Interviewer: The target is the cell wall hydrolase SleB domain-containing protein from a Bacillota bacterium.

Target sequence: MNVKIDAGKTTVVEVEMKTNVSDSELDLFARLVYSESKGEPYIGQVAVAASVLNRVRHPDYPNSISGVINHVVVANGKKYYQYEPVLNGTIKQPADANAKAAVHDALVGWDPSQGATGFFAYKKVPQTSWVWSRPATVTIADHRFFK

Starting minibinder sequence: MKLRVEIFADPPDTPEGKELIKELENLLNKFVRNEITANEYINALVELLRKRFGDKVKIERGPGKYSIIVKTVGTTIIIELEFLQ

The predicted pose of the binder on its target:
């Protein structure tokens, strides 16, 4: 399809963007963003979403959205859930409209996390935690993002 | 997933203005054909417009919405992108 733009006239087009993400994965993703970032400013919700996608693209992490979200690391016989809402069950709560929009913004490439692969609520996490040793990218409201 | 693109571009009727329309049209068609992503499209639009208009390019963002605006003497360009549910 070839669209023409005429000077002084409005051109309107709807573009179907291809994605390899199923409806059930989109729902899971939106629920994660909601449970991790409800109450954060919208840009922070997009940053949380983008950090998940950065893991999907990173060779050290699972290569699907569901794989990343459900990822559990076992070290010294202990299980480390990568996302607390999966462990505590709050991921079962339906996402709101903002979380769904944030997922879509991240999927089309908006990354306000600046390439982060993780984040934490820095006011609630002791400075002895390993996450403080990671290279920070940006802090948005209550979240510190890191690589 | 669908993105609505709305473009109004009214540069002067000069060779430079006609070239700008052609460049905008070429970028839009690359995006319509899925040759570039939405992010690549947005970045290319901003780069194109900033090269010609510098800091007069204004960008506004909202949930699922992105606007690029140029208003100068003789030129008005308004590009709005919105994600459709």
């Amino acid at each position: 399809m070839n669209v023409k733009i005429d000077a002084g006239k409005t051109t309107v087009v709807e573009v179907e963007m291809k994605t390899n993400v199923s409806d059930s994965e989109l729902d899971l993703f939106a629920r994660l963003v909601y449970s991790e970032s409800k109450g954060e400013p919208y840009i922070g919700q997009v940053a949380v979403a983008a950090s998940v996608l950065n893991r999907v693209r990173h060779p050290d992490y699972p290569n699907s959205i569901s794989g990343v979200i459900n990822h559990v690391v076992v070290a010294n016989g202990k299980k480390y859930y990568q996302y607390e809402p999966v462990l505590n069950g709050t991921i079962k709560q339906p996402a709101d409209a903002n979380a769904k929009a944030a997922v879509h913004d991240a999927l089309v490439g908006w990354d306000p996390s600046q390439g982060a692969t993780g984040f934490f609520a820095y006011k609630k996490v002791p400075q002895t935690s390993w996450v403080w040793s990671r290279p920070a990218t940006v802090t948005i409201a209550d979240h510190r993002f890191f690589k | 997933m669908k993105l609505r693109v709305e473009i109004f571009a009214d540069p002067p009727d000069t060779p430079e203005g006609k070239e700008l329309i052609k460049e905008l049209e070429n970028l839009l068609n690359k995006f319509v054909r899925n040759e570039i992503t939405a992010n690549e499209y947005i970045n290319a639009l901003v780069e194109l417009l900033r090269k010609r208009f510098g800091d007069k390019v204004k960008i506004e963002r909202g949930p699922g919405k992105y606007s690029i605006i140029v208003k100068t003497v003789g030129t008005t360009i308004i590009i709005e992108l919105e994600f459709l549910q």

Designer: All structures and changes in binding here are predictions, not measurements.

Interviewer: What does p.Asp10Asn do in the binder's first strand?

Designer: Predicted binding is unchanged, so the starting design remains the reference. Both aspartate and asparagine rest against target Gly8, which suggests that this contact does not need a negative charge.

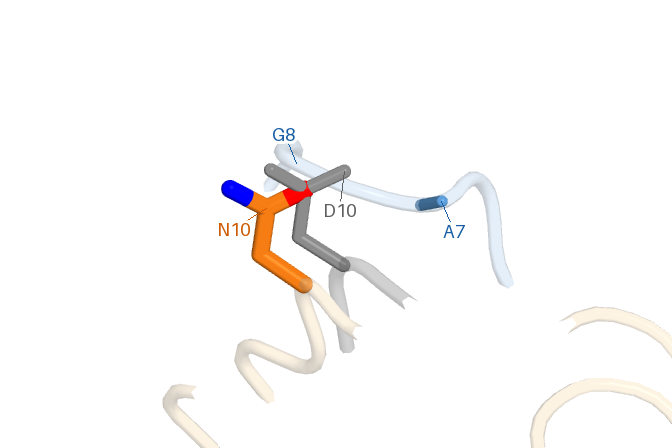
p.Asp10Asn beside target Ala7 and Gly8, with the old side chain gray, the new one orange and target residues blue. These views use one predicted model apiece and draw its polar contacts as dashes; the text counts only contacts that most of the models share.

Interviewer: And p.Glu6Ser in that strand, with p.Phe83Met in the fourth?

Designer: The variant matches the reference in silico. Serine only grazes target Thr10 and Val12, where glutamate made firmer contact. Methionine keeps the phenylalanine's contacts with target Asp105 and Val108, trading Met17 for His104. Binder Arg4 gains a salt bridge to target Glu14, so gains and losses may cancel.

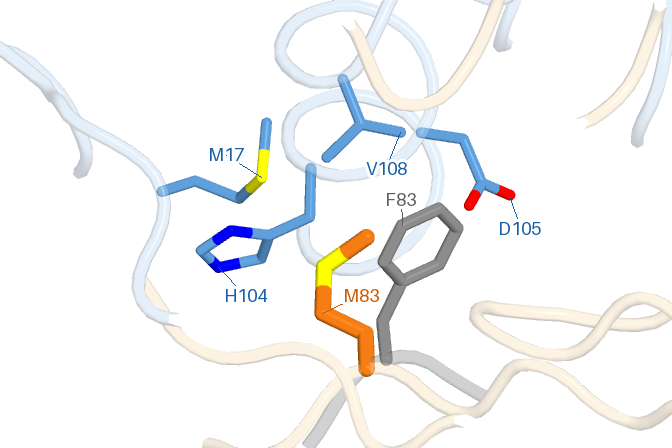
p.Phe83Met with target Met17, His104, Asp105 and Val108.

Interviewer: What about p.Glu6Arg with p.Ala9Leu?

Designer: They are expected to make no difference. Arginine keeps target Val12 but loses Thr10. Leucine retains the backbone hydrogen bond to target Gly8 and reaches Ile5. That hydrophobic contact looks attractive, yet the pair brings no net gain.

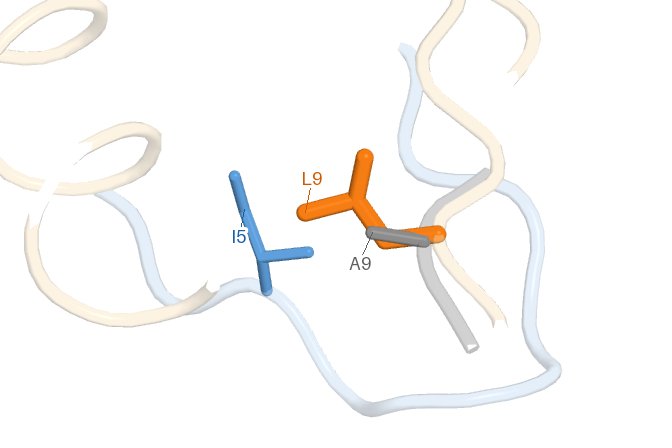
p.Ala9Leu near target Ile5.

Interviewer: How does p.Asn39Met fare in the binder's second helix?

Designer: It leaves predicted binding unchanged. Asparagine touches target Gly109 and shares a backbone hydrogen bond with Val108. Methionine spreads over target Val108, Gly109 and Trp110 but loses that bond, perhaps an even exchange.

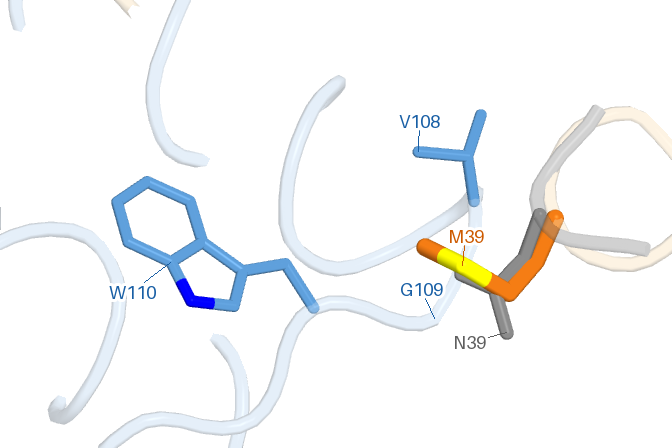
p.Asn39Met with target Val108, Gly109 and Trp110.

Interviewer: What follows from the charge reversal p.Arg4Glu?

Designer: It is expected neither to help nor to hurt. Glutamate lies against target Val12 as arginine did, but brings a like charge near target Glu14. Water may screen that repulsion.

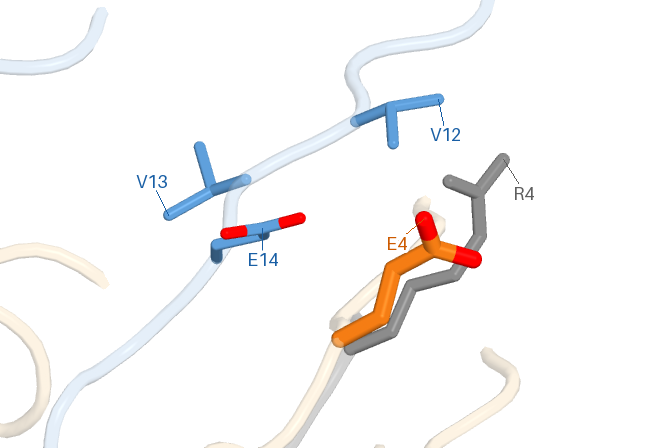
p.Arg4Glu beside target Val12, Val13 and Glu14.

Interviewer: And p.Phe8Tyr with p.Arg33Asn, in the first strand and first helix?

Designer: Predicted binding holds steady. Either aromatic ring covers target Gly8 and Lys9. Arginine's hydrogen bond to target Asn2 gives way to one from asparagine to the backbone of target Met1. Both mutations largely preserve the kind of contact made.

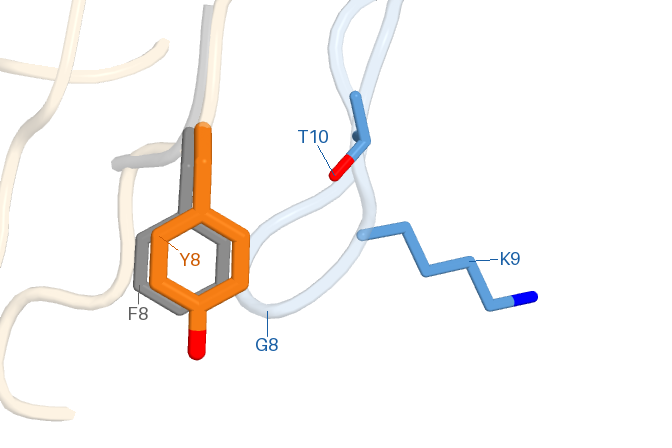
p.Phe8Tyr with target Gly8, Lys9 and Thr10.

Interviewer: What about p.Arg4Leu with p.Glu60Lys, in the second strand?

Designer: The pair performs like the reference in silico. Leucine takes over the contact with target Val12, and neither residue at binder position 60 touches the target consistently. Arginine, glutamate and leucine all offer carbon atoms to Val12, which may explain why position 4 is so tolerant.

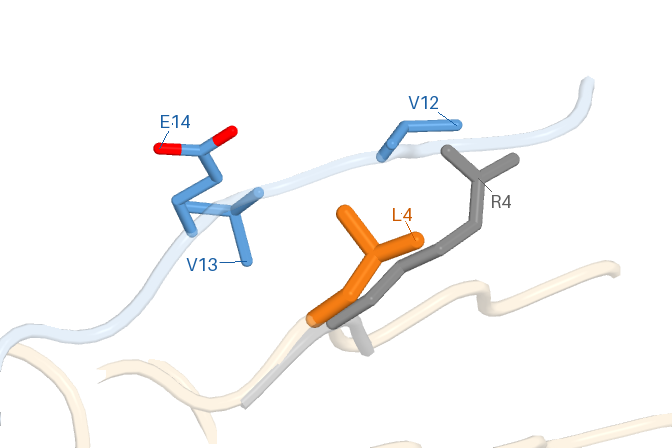
p.Arg4Leu beside target Val12, Val13 and Glu14.

Interviewer: What happens with p.Glu25Asp and p.Leu28Arg in the first helix?

Designer: Predicted binding is reduced, and the reference stays. Aspartate preserves glutamate's contacts with target Lys4 and Ile5. Arginine still touches target Ile5, but replaces leucine's packing against Val3 with a hydrogen bond to its backbone. Binder Asn29 loses its own bond to that backbone and its contact with target Asn2. A charge among hydrophobic side chains is a plausible cause, though the two mutations cannot be separated.

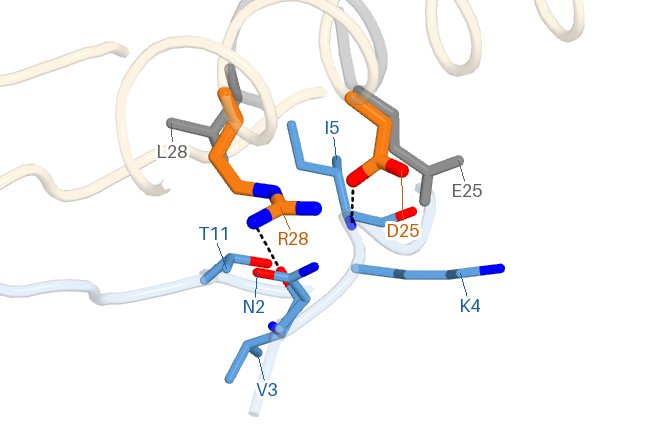
p.Glu25Asp and p.Leu28Arg with target Asn2, Val3, Lys4, Ile5 and Thr11.

Interviewer: And p.Glu6Thr with p.Val32Ile, also in that helix?

Designer: No change in binding is predicted. Isoleucine settles against target Val3 and Val13, which valine only brushed, while threonine loosens the contact with target Thr10 and Val12. Better filling at one site may offset the other.

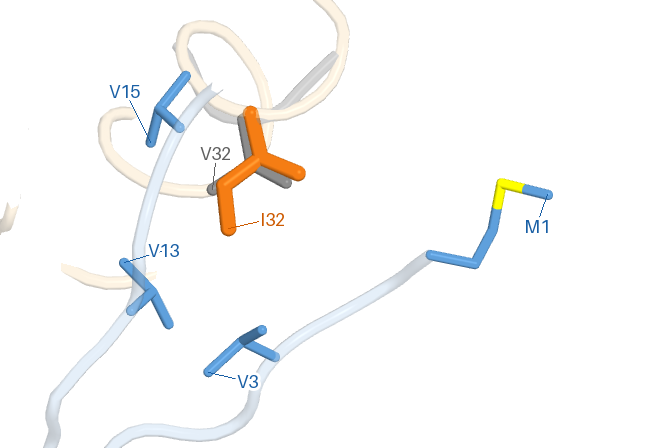
p.Val32Ile among target Met1, Val3, Val13 and Val15.

Interviewer: How about p.Glu6Ile with p.Phe83Glu?

Designer: In silico, this variant ties with the reference. Isoleucine keeps target Val12 and loses Thr10. Glutamate gives up the ring's packing on target Met17, Asp105 and Val108, touching His104 and placing its charge near Asp105. The binder's Arg4 pairs with target Glu14 again, but the contacts do not clearly explain why so little changes.

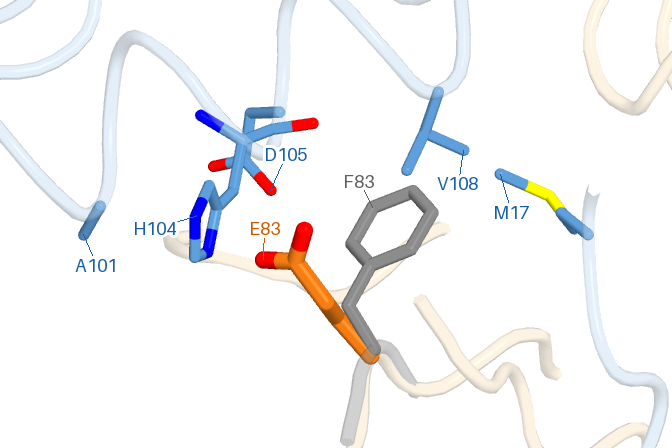
p.Phe83Glu with target Met17, Ala101, His104, Asp105 and Val108.

Interviewer: What does p.Leu28Ile do alone?

Designer: Predicted binding is unchanged. Isoleucine holds on to target Val3 but loses leucine's contact with Ile5. This patch seems to accept a differently branched hydrophobic side chain.

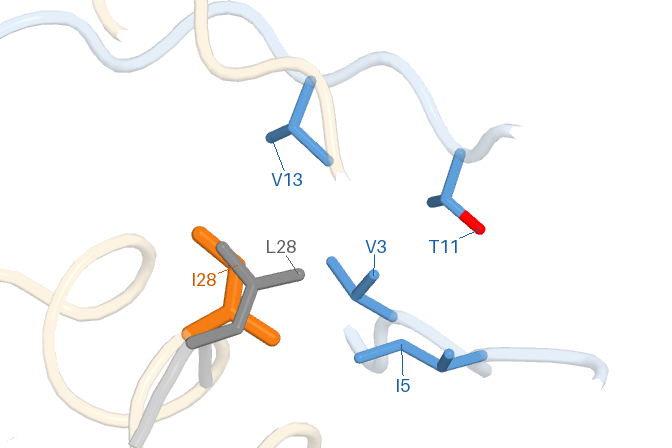
p.Leu28Ile with target Val3, Ile5, Thr11 and Val13.

Interviewer: And p.Pro63Tyr, in the loop after the binder's second strand?

Designer: It outperforms the starting design in silico and becomes the reference. Proline only rests against target Tyr42. Tyrosine keeps that contact, reaches target Asn98, and hydrogen-bonds through its own backbone to target Tyr42 and Asp105. Proline has no backbone NH to donate and restricts a loop's shape, so the gain may come from freeing the backbone as well as from adding a ring.

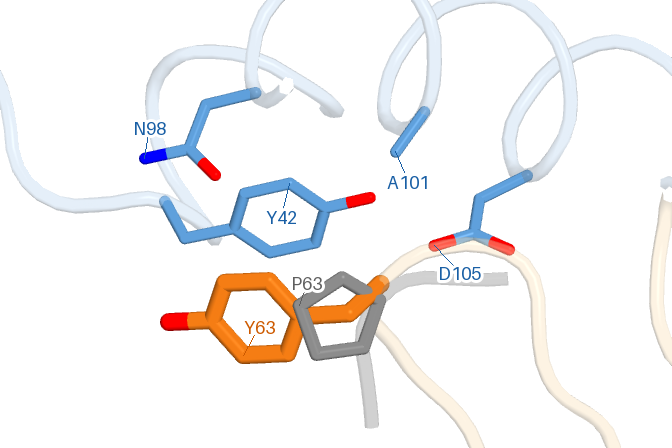
p.Pro63Tyr with target Tyr42, Asn98, Ala101 and Asp105.

Interviewer: What about p.Arg61Tyr in the second strand, with p.Leu84Asn near the binder's end?

Designer: Together they are expected to hurt, and neither is kept. Tyrosine lies against target Trp110 as arginine did, but asparagine loses leucine's contact with target Glu14. Binder Tyr63 also loses its backbone bonds to target Tyr42 and Asp105, and binder Gly64 its bond to Asp105. Disturbing that loop may be the cost, though either mutation could be responsible.

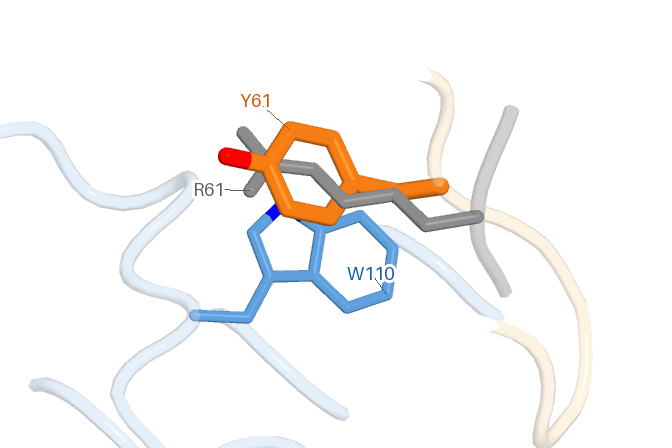
p.Arg61Tyr beside target Trp110.

Interviewer: How does p.Leu3Met fare in the first strand?

Designer: Predicted binding is improved, so it joins p.Pro63Tyr in the reference. Like leucine, methionine pairs its backbone with target Val15 and packs against target Met17. Its flexible, unbranched chain might fit better, but the contacts do not explain the gain. Binder Met1 even loses its hold on target Glu16 and His104.

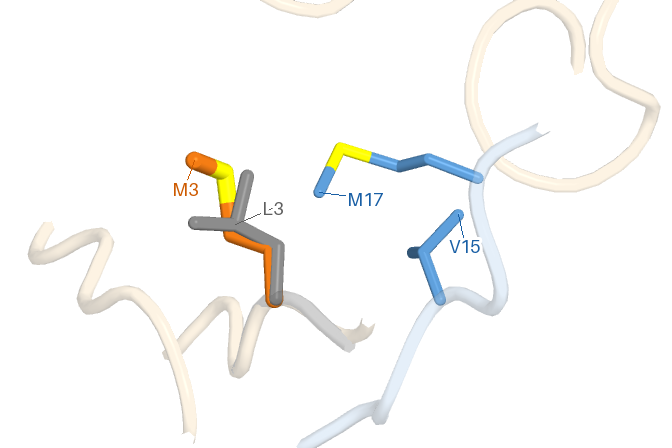
p.Leu3Met with target Val15 and Met17.

Interviewer: And p.Glu6Ile combined with p.Asn39Gln?

Designer: This pair is expected to help, and both enter the reference. Isoleucine again keeps target Val12 while dropping Thr10. Asparagine touches only target Val108 in the preceding reference, whereas the longer glutamine also reaches Gly109. Isoleucine suits a strand and a valine neighbor, and glutamine suits a helix. Still, p.Glu6Ile brought no gain alongside p.Phe83Glu, and neither mutation here is isolated.

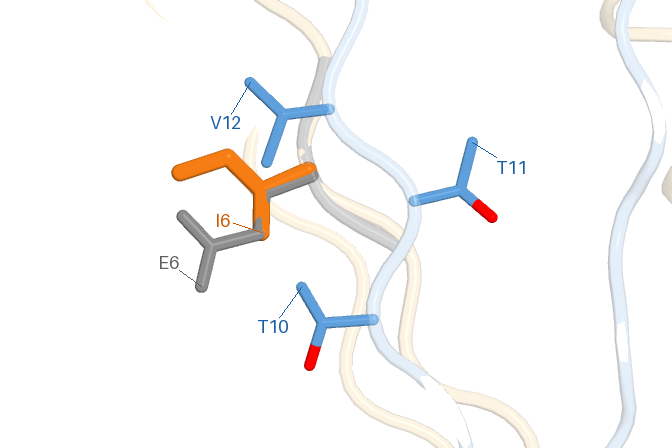
p.Glu6Ile beside target Thr10, Thr11 and Val12.

Interviewer: What comes of p.Val5Ala with p.Ile6Leu?

Designer: Predicted binding stays level, so the reference stands. Alanine keeps the backbone pairing with target Val13 but loses valine's side-chain contact there, and binder Leu28 and Val32 also lose touch with it. Leucine adds target Thr10 to the Val12 contact, perhaps compensating.

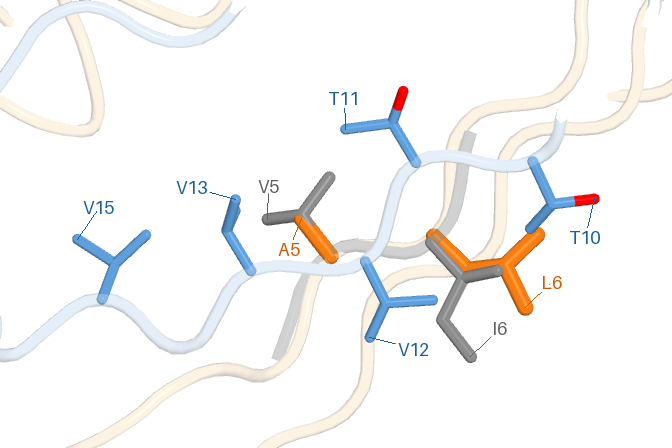
p.Val5Ala and p.Ile6Leu with target Thr10, Thr11, Val12, Val13 and Val15.

Interviewer: Which design is best overall?

Designer: The one carrying p.Leu3Met, p.Glu6Ile, p.Asn39Gln and p.Pro63Tyr. It far outperforms the start in silico, and its interface is predicted with confidence.

Final sequence: MKMRVIIFADPPDTPEGKELIKELENLLNKFVRNEITAQEYINALVELLRKRFGDKVKIERGYGKYSIIVKTVGTTIIIELEFLQ

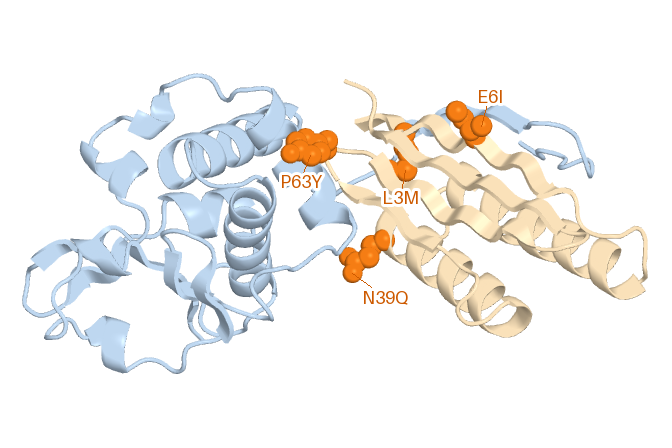
The final complex, with the target pale blue, the binder pale orange and side chains that differ from the start as orange spheres.

Interviewer: So what does this target want from a binder?

Designer: The predictions favor a strand that pairs along the target's N-terminal stretch, with binder positions 1, 3, 5, 7 and 9 bonding backbone to backbone with target Met17, Val15, Val13, Thr11 and Gly8. Methionine is preferred to leucine at position 3, beside target Met17. Positions 4 and 6, over target Val12, accept varied side chains.

Alongside, the binder's first helix covers the target's hydrophobic residues with Ile21, Leu28, Phe31 and Val32, while its Glu25 and Asn29 hydrogen-bond to the target backbone. Leucine or isoleucine serves at position 28.

At the other patch, the predictions favor tyrosine over proline at binder position 63, against target Tyr42 and Asn98, with the loop backbone bonding to Tyr42 and Asp105. The best design also sets Gln39 against target Val108 and Gly109, a choice supported only together with binder Ile6.

They argue against arginine at binder position 28 combined with a shorter acid at 25, and against changing binder Arg61 and Leu84 together to tyrosine and asparagine. Both variants lose hydrogen bonds at positions other than those mutated, so a new side chain is best judged by what happens to the rest of the interface too.